The target is the lipoprotein-releasing system ATP-binding protein LolD from Methanomicrobiales.

Target sequence: MQPAIQFEDVVKIYPLKSGDVTALNHISFEVQRGEFISIMGPSGSGKSTLLTLMGCLDKPTSGNIFMSGVPIRDMSDMELTSLRRDRIGFIFQYFNLFPLLNIIENVSFPQMLKSGVNEARAREVLRAVQLDEKLYTHTPMELSGGQQQRVAIARSLINDPDILLCDEPTGNLDSKTGASIMELMTELNKNGATIIVVTHDPNVANYTNRTIRIVDGCIAS

Starting binder: MSLEEVLEDTKEELKELLKEEIEIFAEIKKLQKSDDDDAEELLYEAESRFSKIEFEIQEKFRLIQEIEKRIERSDDGDDDDDDDFRRRFRR

Structure prediction before any mutation:
Amino acid sequence: MQPAIQFEDVVKIYPLKSGDVTALNHISFEVQRGEFISIMGPSGSGKSTLLTLMGCLDKPTSGNIFMSGVPIRDMSDMELTSLRRDRIGFIFQYFNLFPLLNIIENVSFPQMLKSGVNEARAREVLRAVQLDEKLYTHTPMELSGGQQQRVAIARSLINDPDILLCDEPTGNLDSKTGASIMELMTELNKNGATIIVVTHDPNVANYTNRTIRIVDGCIAS
Amino acid sequence: MSLEEVLEDTKEELKELLKEEIEIFAEIKKLQKSDDDDAEELLYEAESRFSKIEFEIQEKFRLIQEIEKRIERSDDGDDDDDDDFRRRFRR
């Protein structure tokens, strides 16, 4: 079967006034469907660049990236926008929920961009993230940080994405709440979700089944 | 420019991005009620802009956190880095 995502000899270079920076230097790896993996590295290792490319927010300078077997190198900006909308669920360190929308509305928002609102689906994903149903009509300001992250995870699931791409998903949470979120991620993976967690924290990485380490733009063993 | 001035500028930039995000959201809501022939293309354009602003917002949050950490380190008087240069040349 096709991997959920594949990097093939990927190079990313940023032109700067001080000279070009090679952020990724011949990166190759795959993530299979249903995997729960972490990508670890210190600050400046290339993690942010890797996240940007996996999220289809930018293209590699050279090499190839495949999303479910489909190469992204030749996609137009419109095609990349549709790919992000339909295939990639993003979970960020900062929740960034719309404060004027209630929880159902926040979770349903990506449906408005695709097939239209289906409240039954919204409630389904909110139950999957174990959010108390009486909170569904509340606003984000009425929720704890952990509850807001559960909403952000539900939002990321709404369009049935191929991958969940997480950027330090517990970095804004205390250790107990962060553990609860990682346990939820584990349950989502057991139910078939493909999850990629970019983190510097080995305690977070230990929840995953496989760790890819990146140092100075290269995969380390 | 001082770290405190950079922090304040970055916070202002974040406020402007959050305001712009609300405006894009309102535009998307309006376009979804439109039956114009080009509404789908305009929705894709708004979606693209929305995803870019979302990423920029996340980067501003991260940058603010980093600047705040640097201000705390400067207050400690650590002699390892850039503050060391100014201290040793005495002001």

Every structure and outcome here was computed by a predictive model, and no binding was measured.

## Variant 1

Swapping F50Y and E54T into the binder was predicted to be neutral, so the starting design stayed. Y50 kept the phenylalanine's contacts with target F98 and F109 and also reached L113. T54 lay against target F92 but gave up the glutamate's hydrogen bond to N96, and binder Q65 lost its bond to target Y94. The added packing may have offset the lost bonds.

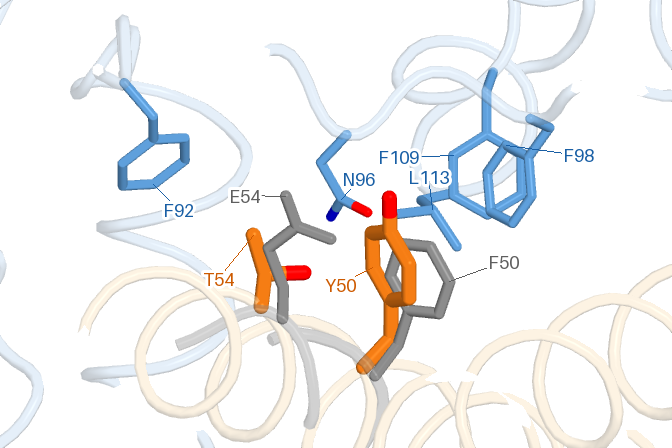
F50Y and E54T near target F92, N96, F98, F109 and L113, with old side chains gray, new ones orange and target residues blue. Each close-up shows one of several predicted models, with close polar atoms joined by dashes; some don't hold up in repeat predictions, and the text doesn't count them.

## Variant 2

S48D with Q58V came out behind in the prediction, without a reliable placement on the target. Binder S48 had hydrogen-bonded to target T81, while Q58 had rested on F92 and Y94 and bonded to the Y94 backbone. A valine side chain cannot make that bond, a plausible cost, though the aspartate may have contributed.

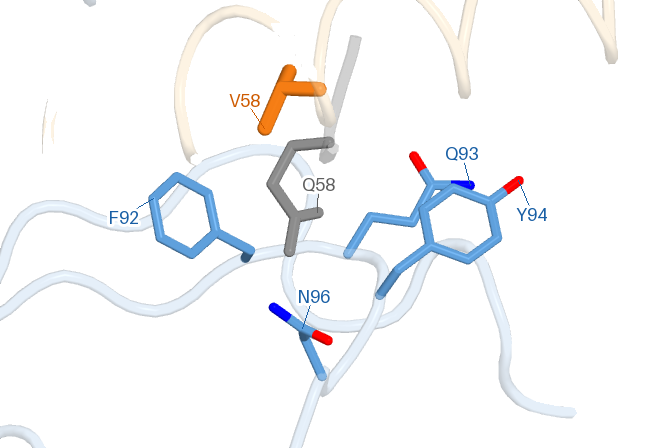
Q58V, overlaid on the earlier pose, with target F92, Q93, Y94 and N96.

## Variant 3

E21H and S48N gave a predicted gain and were carried forward. On the binder's first helix, H21 stayed against target F98 but dropped the glutamate's hydrogen bond to N96. On the second, N48 bonded to target R84 instead of T81, and Q58 picked up the target's Q93 backbone. Histidine may suit an aromatic neighbor better than a carboxylate does, but either swap could have been responsible.

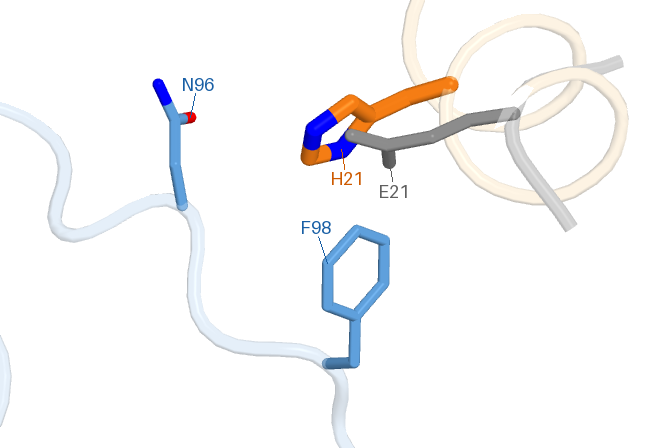
E21H beside target N96 and F98.

## Variant 4

S51G with K52L was predicted to be strongly deleterious, and the model could not dock the binder with confidence. Binder S51 had touched and hydrogen-bonded to target R84, whereas K52 only grazed L57. Glycine removes that side chain and tends to destabilize helices, making it the likelier culprit.

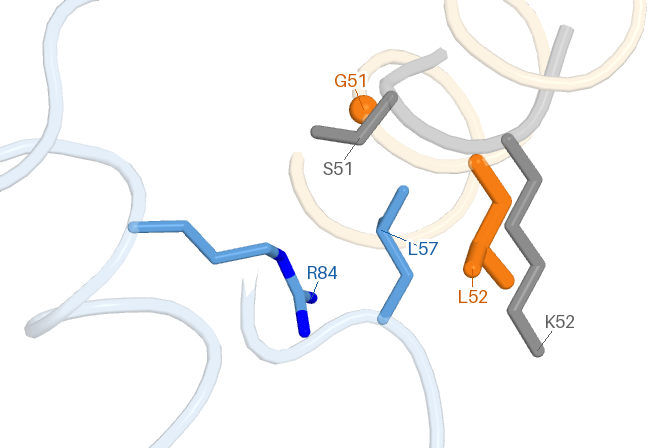
S51G and K52L with target L57 and R84.

## Variant 5

A large predicted loss followed L18M and F55L, leaving no trustworthy pose. Binder L18 had been peripheral, just brushing target Y94, but F55 had sat in a hydrophobic pocket of target L51, L57, F90 and F92. Leucine is also nonpolar, yet may be too small to replace the flat ring.

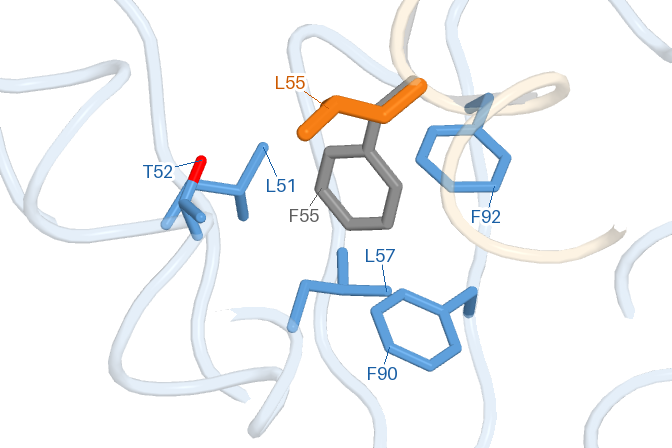
F55L among target L51, T52, L57, F90 and F92.

## Variant 6

F55V together with R62N was expected to hurt badly, and the placement was again uncertain. Valine would fill even less of the pocket, and asparagine could not preserve the salt bridge from binder R62 to target D167. Both could have mattered.

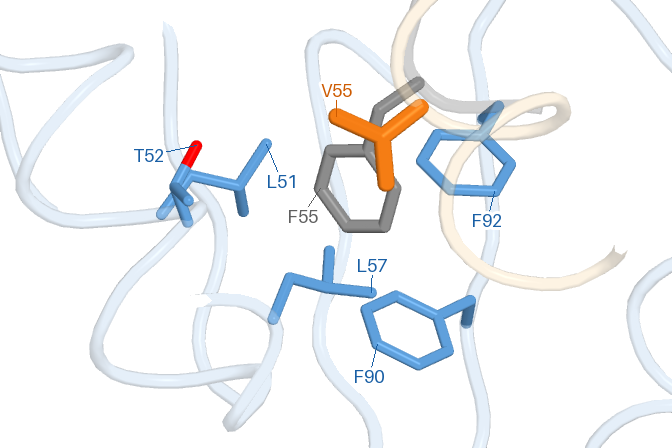
F55V among target L51, T52, L57, F90 and F92.

## Variant 7

With E47Y and F55Y, the design came out behind in the prediction. Binder Y47 kept target T81 and L113 and added R85. Y55 hydrogen-bonded to the backbone of the target's S48 and touched L51, T52 and L57, but left F90 and F92. Accommodating the hydroxyl may have drawn the ring off its aromatic partners, although Y47's share of the loss is unknown.

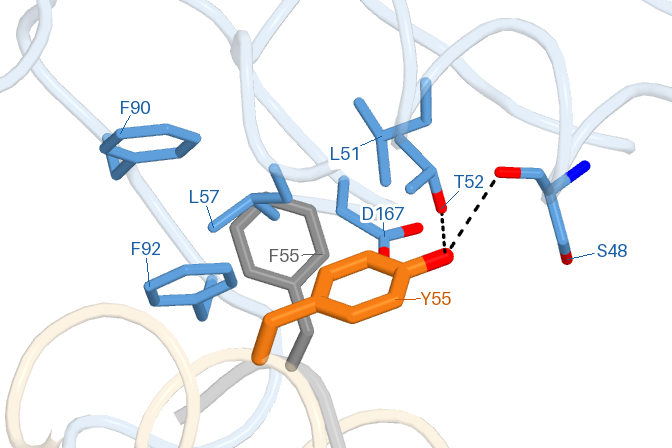
F55Y with target S48, L51, T52, L57, F90, F92 and D167.

## Variant 8

F25Y and R62K were predicted to be beneficial, and this became the best design so far. Binder Y25 covered the same target residues as before: F98, L101 and F109. K62 preserved the salt bridge to target D167 and packed against it too. Nearby, binder Q58 traded packing on target Y94 for Q93 and bonded to D167's side chain and backbone. That tighter polar network might explain the gain, though neither swap was tested alone.

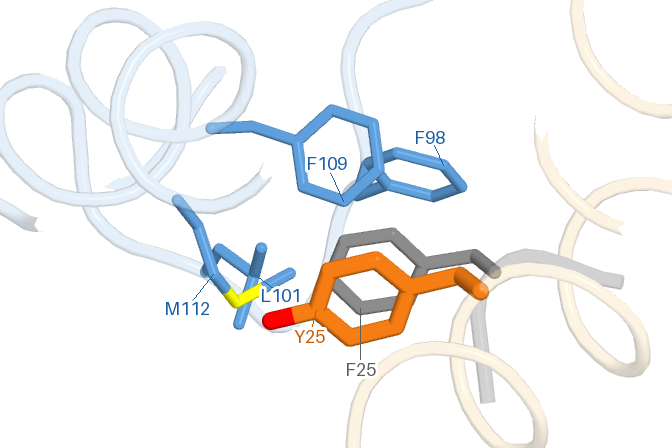
F25Y against target F98, L101, F109 and M112.

## Variant 9

The prediction put I28T with D84Q ahead, and both swaps were kept. Binder T28 retained target F109 and L113 and added M112, while position 84, on the binder's third helix, had no persistent target contact before or after. Binder E47 moved its salt bridge from target R85 to R84, and L18 and I57 came away from target Y94. These mixed changes do not clearly explain the gain.

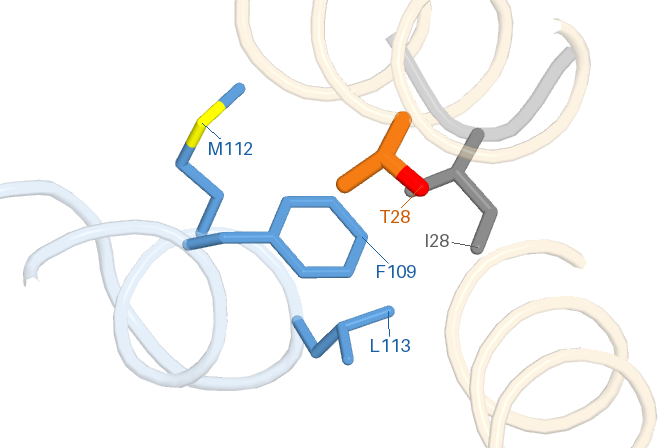
I28T with target F109, M112 and L113.

## Variant 10

H21I and Q58Y produced a large predicted loss. Binder I21 still touched target F98. Y58 lay across F92, Q93, Y94 and D167 and bonded to D167, but lost the glutamine's hydrogen bonds to N96 and the Q93 and Y94 backbone. The first helix also rearranged its contacts, with binder I22 and Y25 leaving target F98 and T28 leaving F109. Extra bulk at 58 apparently could not make up for these disruptions.

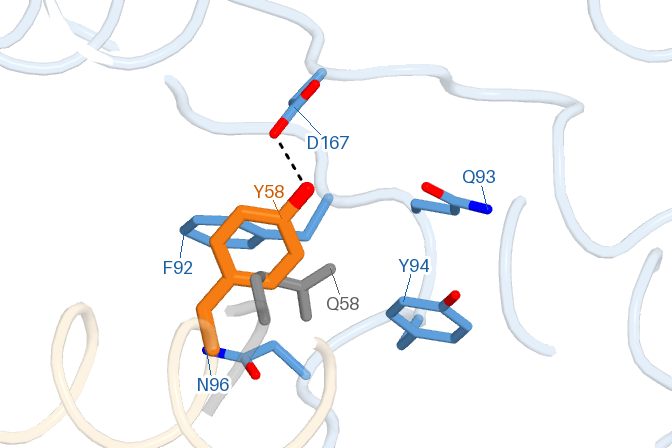
Q58Y with target F92, Q93, Y94, N96 and D167.

## Variant 11

E41K with Q58N was predicted to be neutral and was not kept. Binder E41 had only skimmed target M78, and lysine found no stable partner. N58 lost Y94 and N96 but retained F92 and the Q93 backbone bond, and bonded to D167. A shorter amide seemed able to serve this polar site.

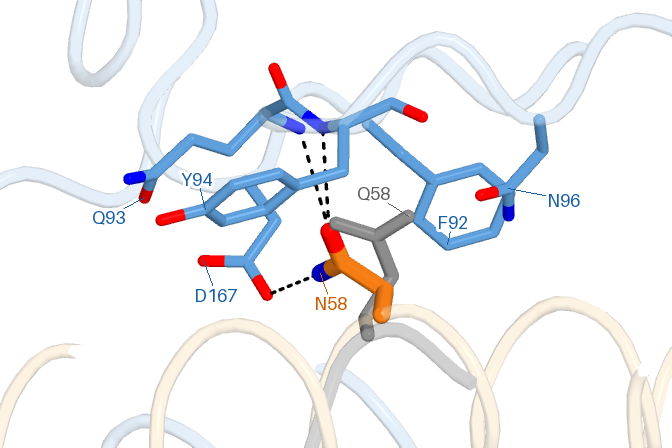
Q58N with target F92, Q93, Y94, N96 and D167.

## Variant 12

H21F and F55Y were expected to hurt. Binder F21 touched target N96 as well as F98, while Y55 added T52 and kept F92 but again lost F90. Binder E54 also lost its backbone hydrogen bond with target N96. The altered pocket fit may have cost something, but its effect cannot be separated from that of F21.

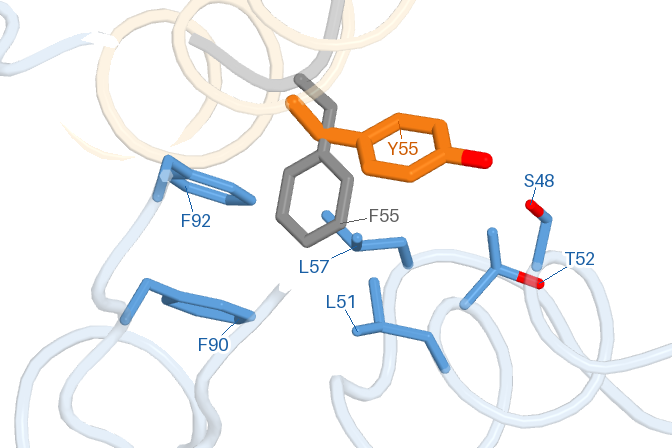
F55Y with target S48, L51, T52, L57, F90 and F92.

## Variant 13

L43E with E54R fell far behind in the prediction, with no dependable pose. Binder L43 had been at the fringe of target M112 and L113, whereas E54 had contacted F92 and N96 and formed a salt bridge with R155. Since threonine had been tolerated at 54 earlier, repulsion from R155 or crowding is a likelier explanation than simply losing the acid.

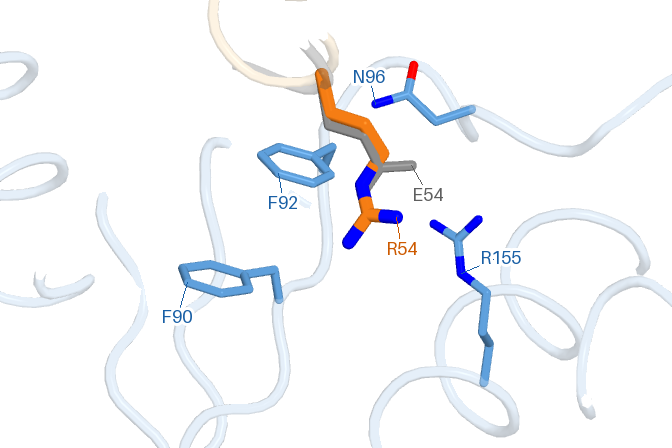
E54R, overlaid on the earlier pose, with target F90, F92, N96 and R155.

## Variant 14

Q58N and F61H left the prediction essentially unchanged and were not adopted. Binder N58 again bonded to target D167 and the Q93 backbone, and H61 rested on Y94 as phenylalanine had. A more polar ring seemed acceptable there.

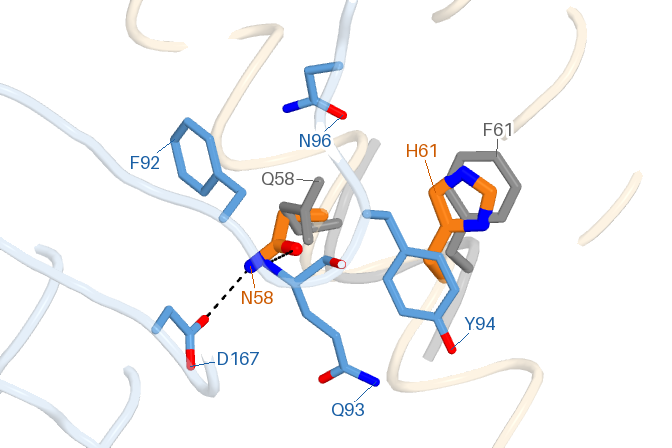
Q58N and F61H with target F92, Q93, Y94, N96 and D167.

## Variant 15

Y44F with F55Q was predicted to be strongly deleterious, and no convincing complex emerged. Binder Y44, which had lain on target D77, M78 and T81, lost only a hydroxyl. Replacing the ring at 55 with a polar amide was the more drastic change, and probably left the hydrophobic pocket poorly filled.

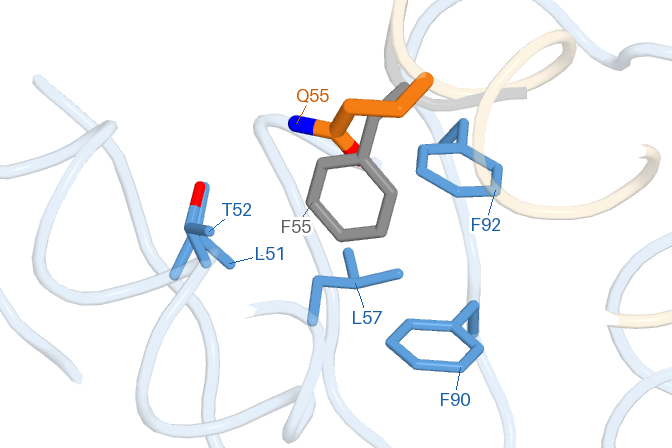
F55Q, overlaid on the earlier pose, with target L51, T52, L57, F90 and F92.

## Variant 16

Q32R and A46L were expected to help, and both joined the best design so far. Binder R32 kept the glutamine's packing and backbone hydrogen bond at target M112, added a bond to the K114 backbone, and extended over S115 and G116. Arginine is well suited to the free carbonyls at a helix end. Binder L46, like alanine, scarcely reached target L113, so the contacts point to R32 without isolating it.

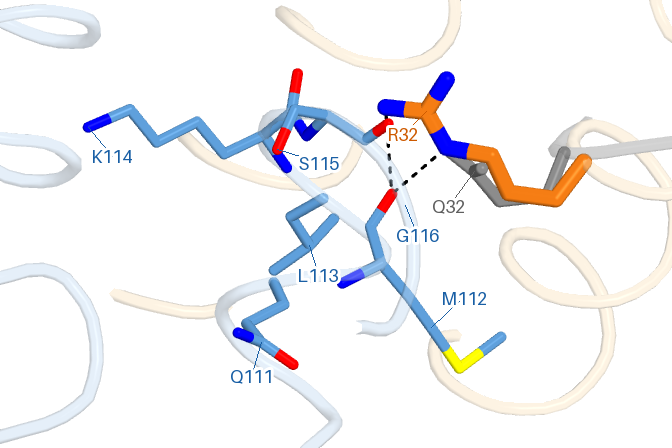
Q32R with target Q111, M112, L113, K114, S115 and G116.

## Variant 17

Y44L with F55Y was predicted to be neutral and was not kept. Binder L44 extended from target M78 to T81 and S82. Y55 gained T52 but lost F90 and F92, while binder R32 and S51 added hydrogen bonds to the target's S115 backbone and R84, respectively. Tyrosine could therefore be accommodated at 55, perhaps through compensation elsewhere.

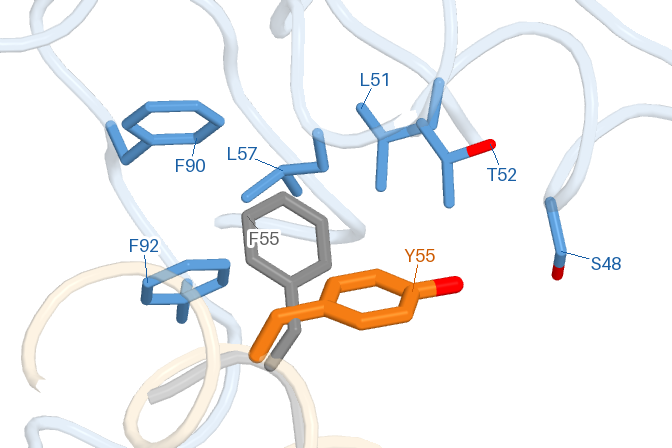
F55Y with target S48, L51, T52, L57, F90 and F92.

## What the predictions favor

The best design overall was variant 16, carrying E21H, F25Y, I28T, Q32R, A46L, S48N, R62K and D84Q. It came out far ahead of the start in the prediction, with a confidently modelled interface.

Final binder: MSLEEVLEDTKEELKELLKEHIEIYAETKKLRKSDDDDAEELLYELENRFSKIEFEIQEKFKLIQEIEKRIERSDDGDDDDDDQFRRRFRR

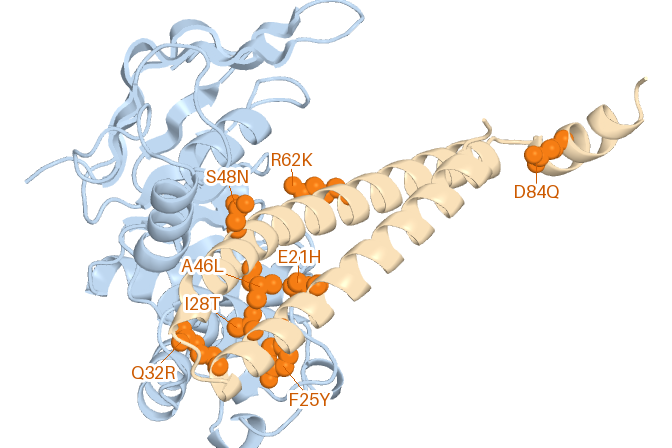
The final complex, with the target pale blue, the binder pale orange and side chains changed from the start as orange spheres.

The predictions favor phenylalanine at binder 55, in the target's L51, L57, F90 and F92 pocket. Variants with leucine, valine or glutamine there fared far worse, and those with tyrosine at best broke even. The target's other hydrophobic surface, from F98 and L101 to F109, M112 and L113, was best covered by binder H21, Y25, T28 and F50.

Around these surfaces, the favored binder side chains were polar: an amide at 58 for the target's Q93 backbone, a positive charge at 62 for D167, glutamate at 54 for R155, asparagine at 48 and serine at 51 beside R84, and arginine at 32 for the M112 and K114 backbone. Although every swap was tested with a partner, the predictions argue for avoiding glycine at 51, arginine at 54, and valine or tyrosine at 58.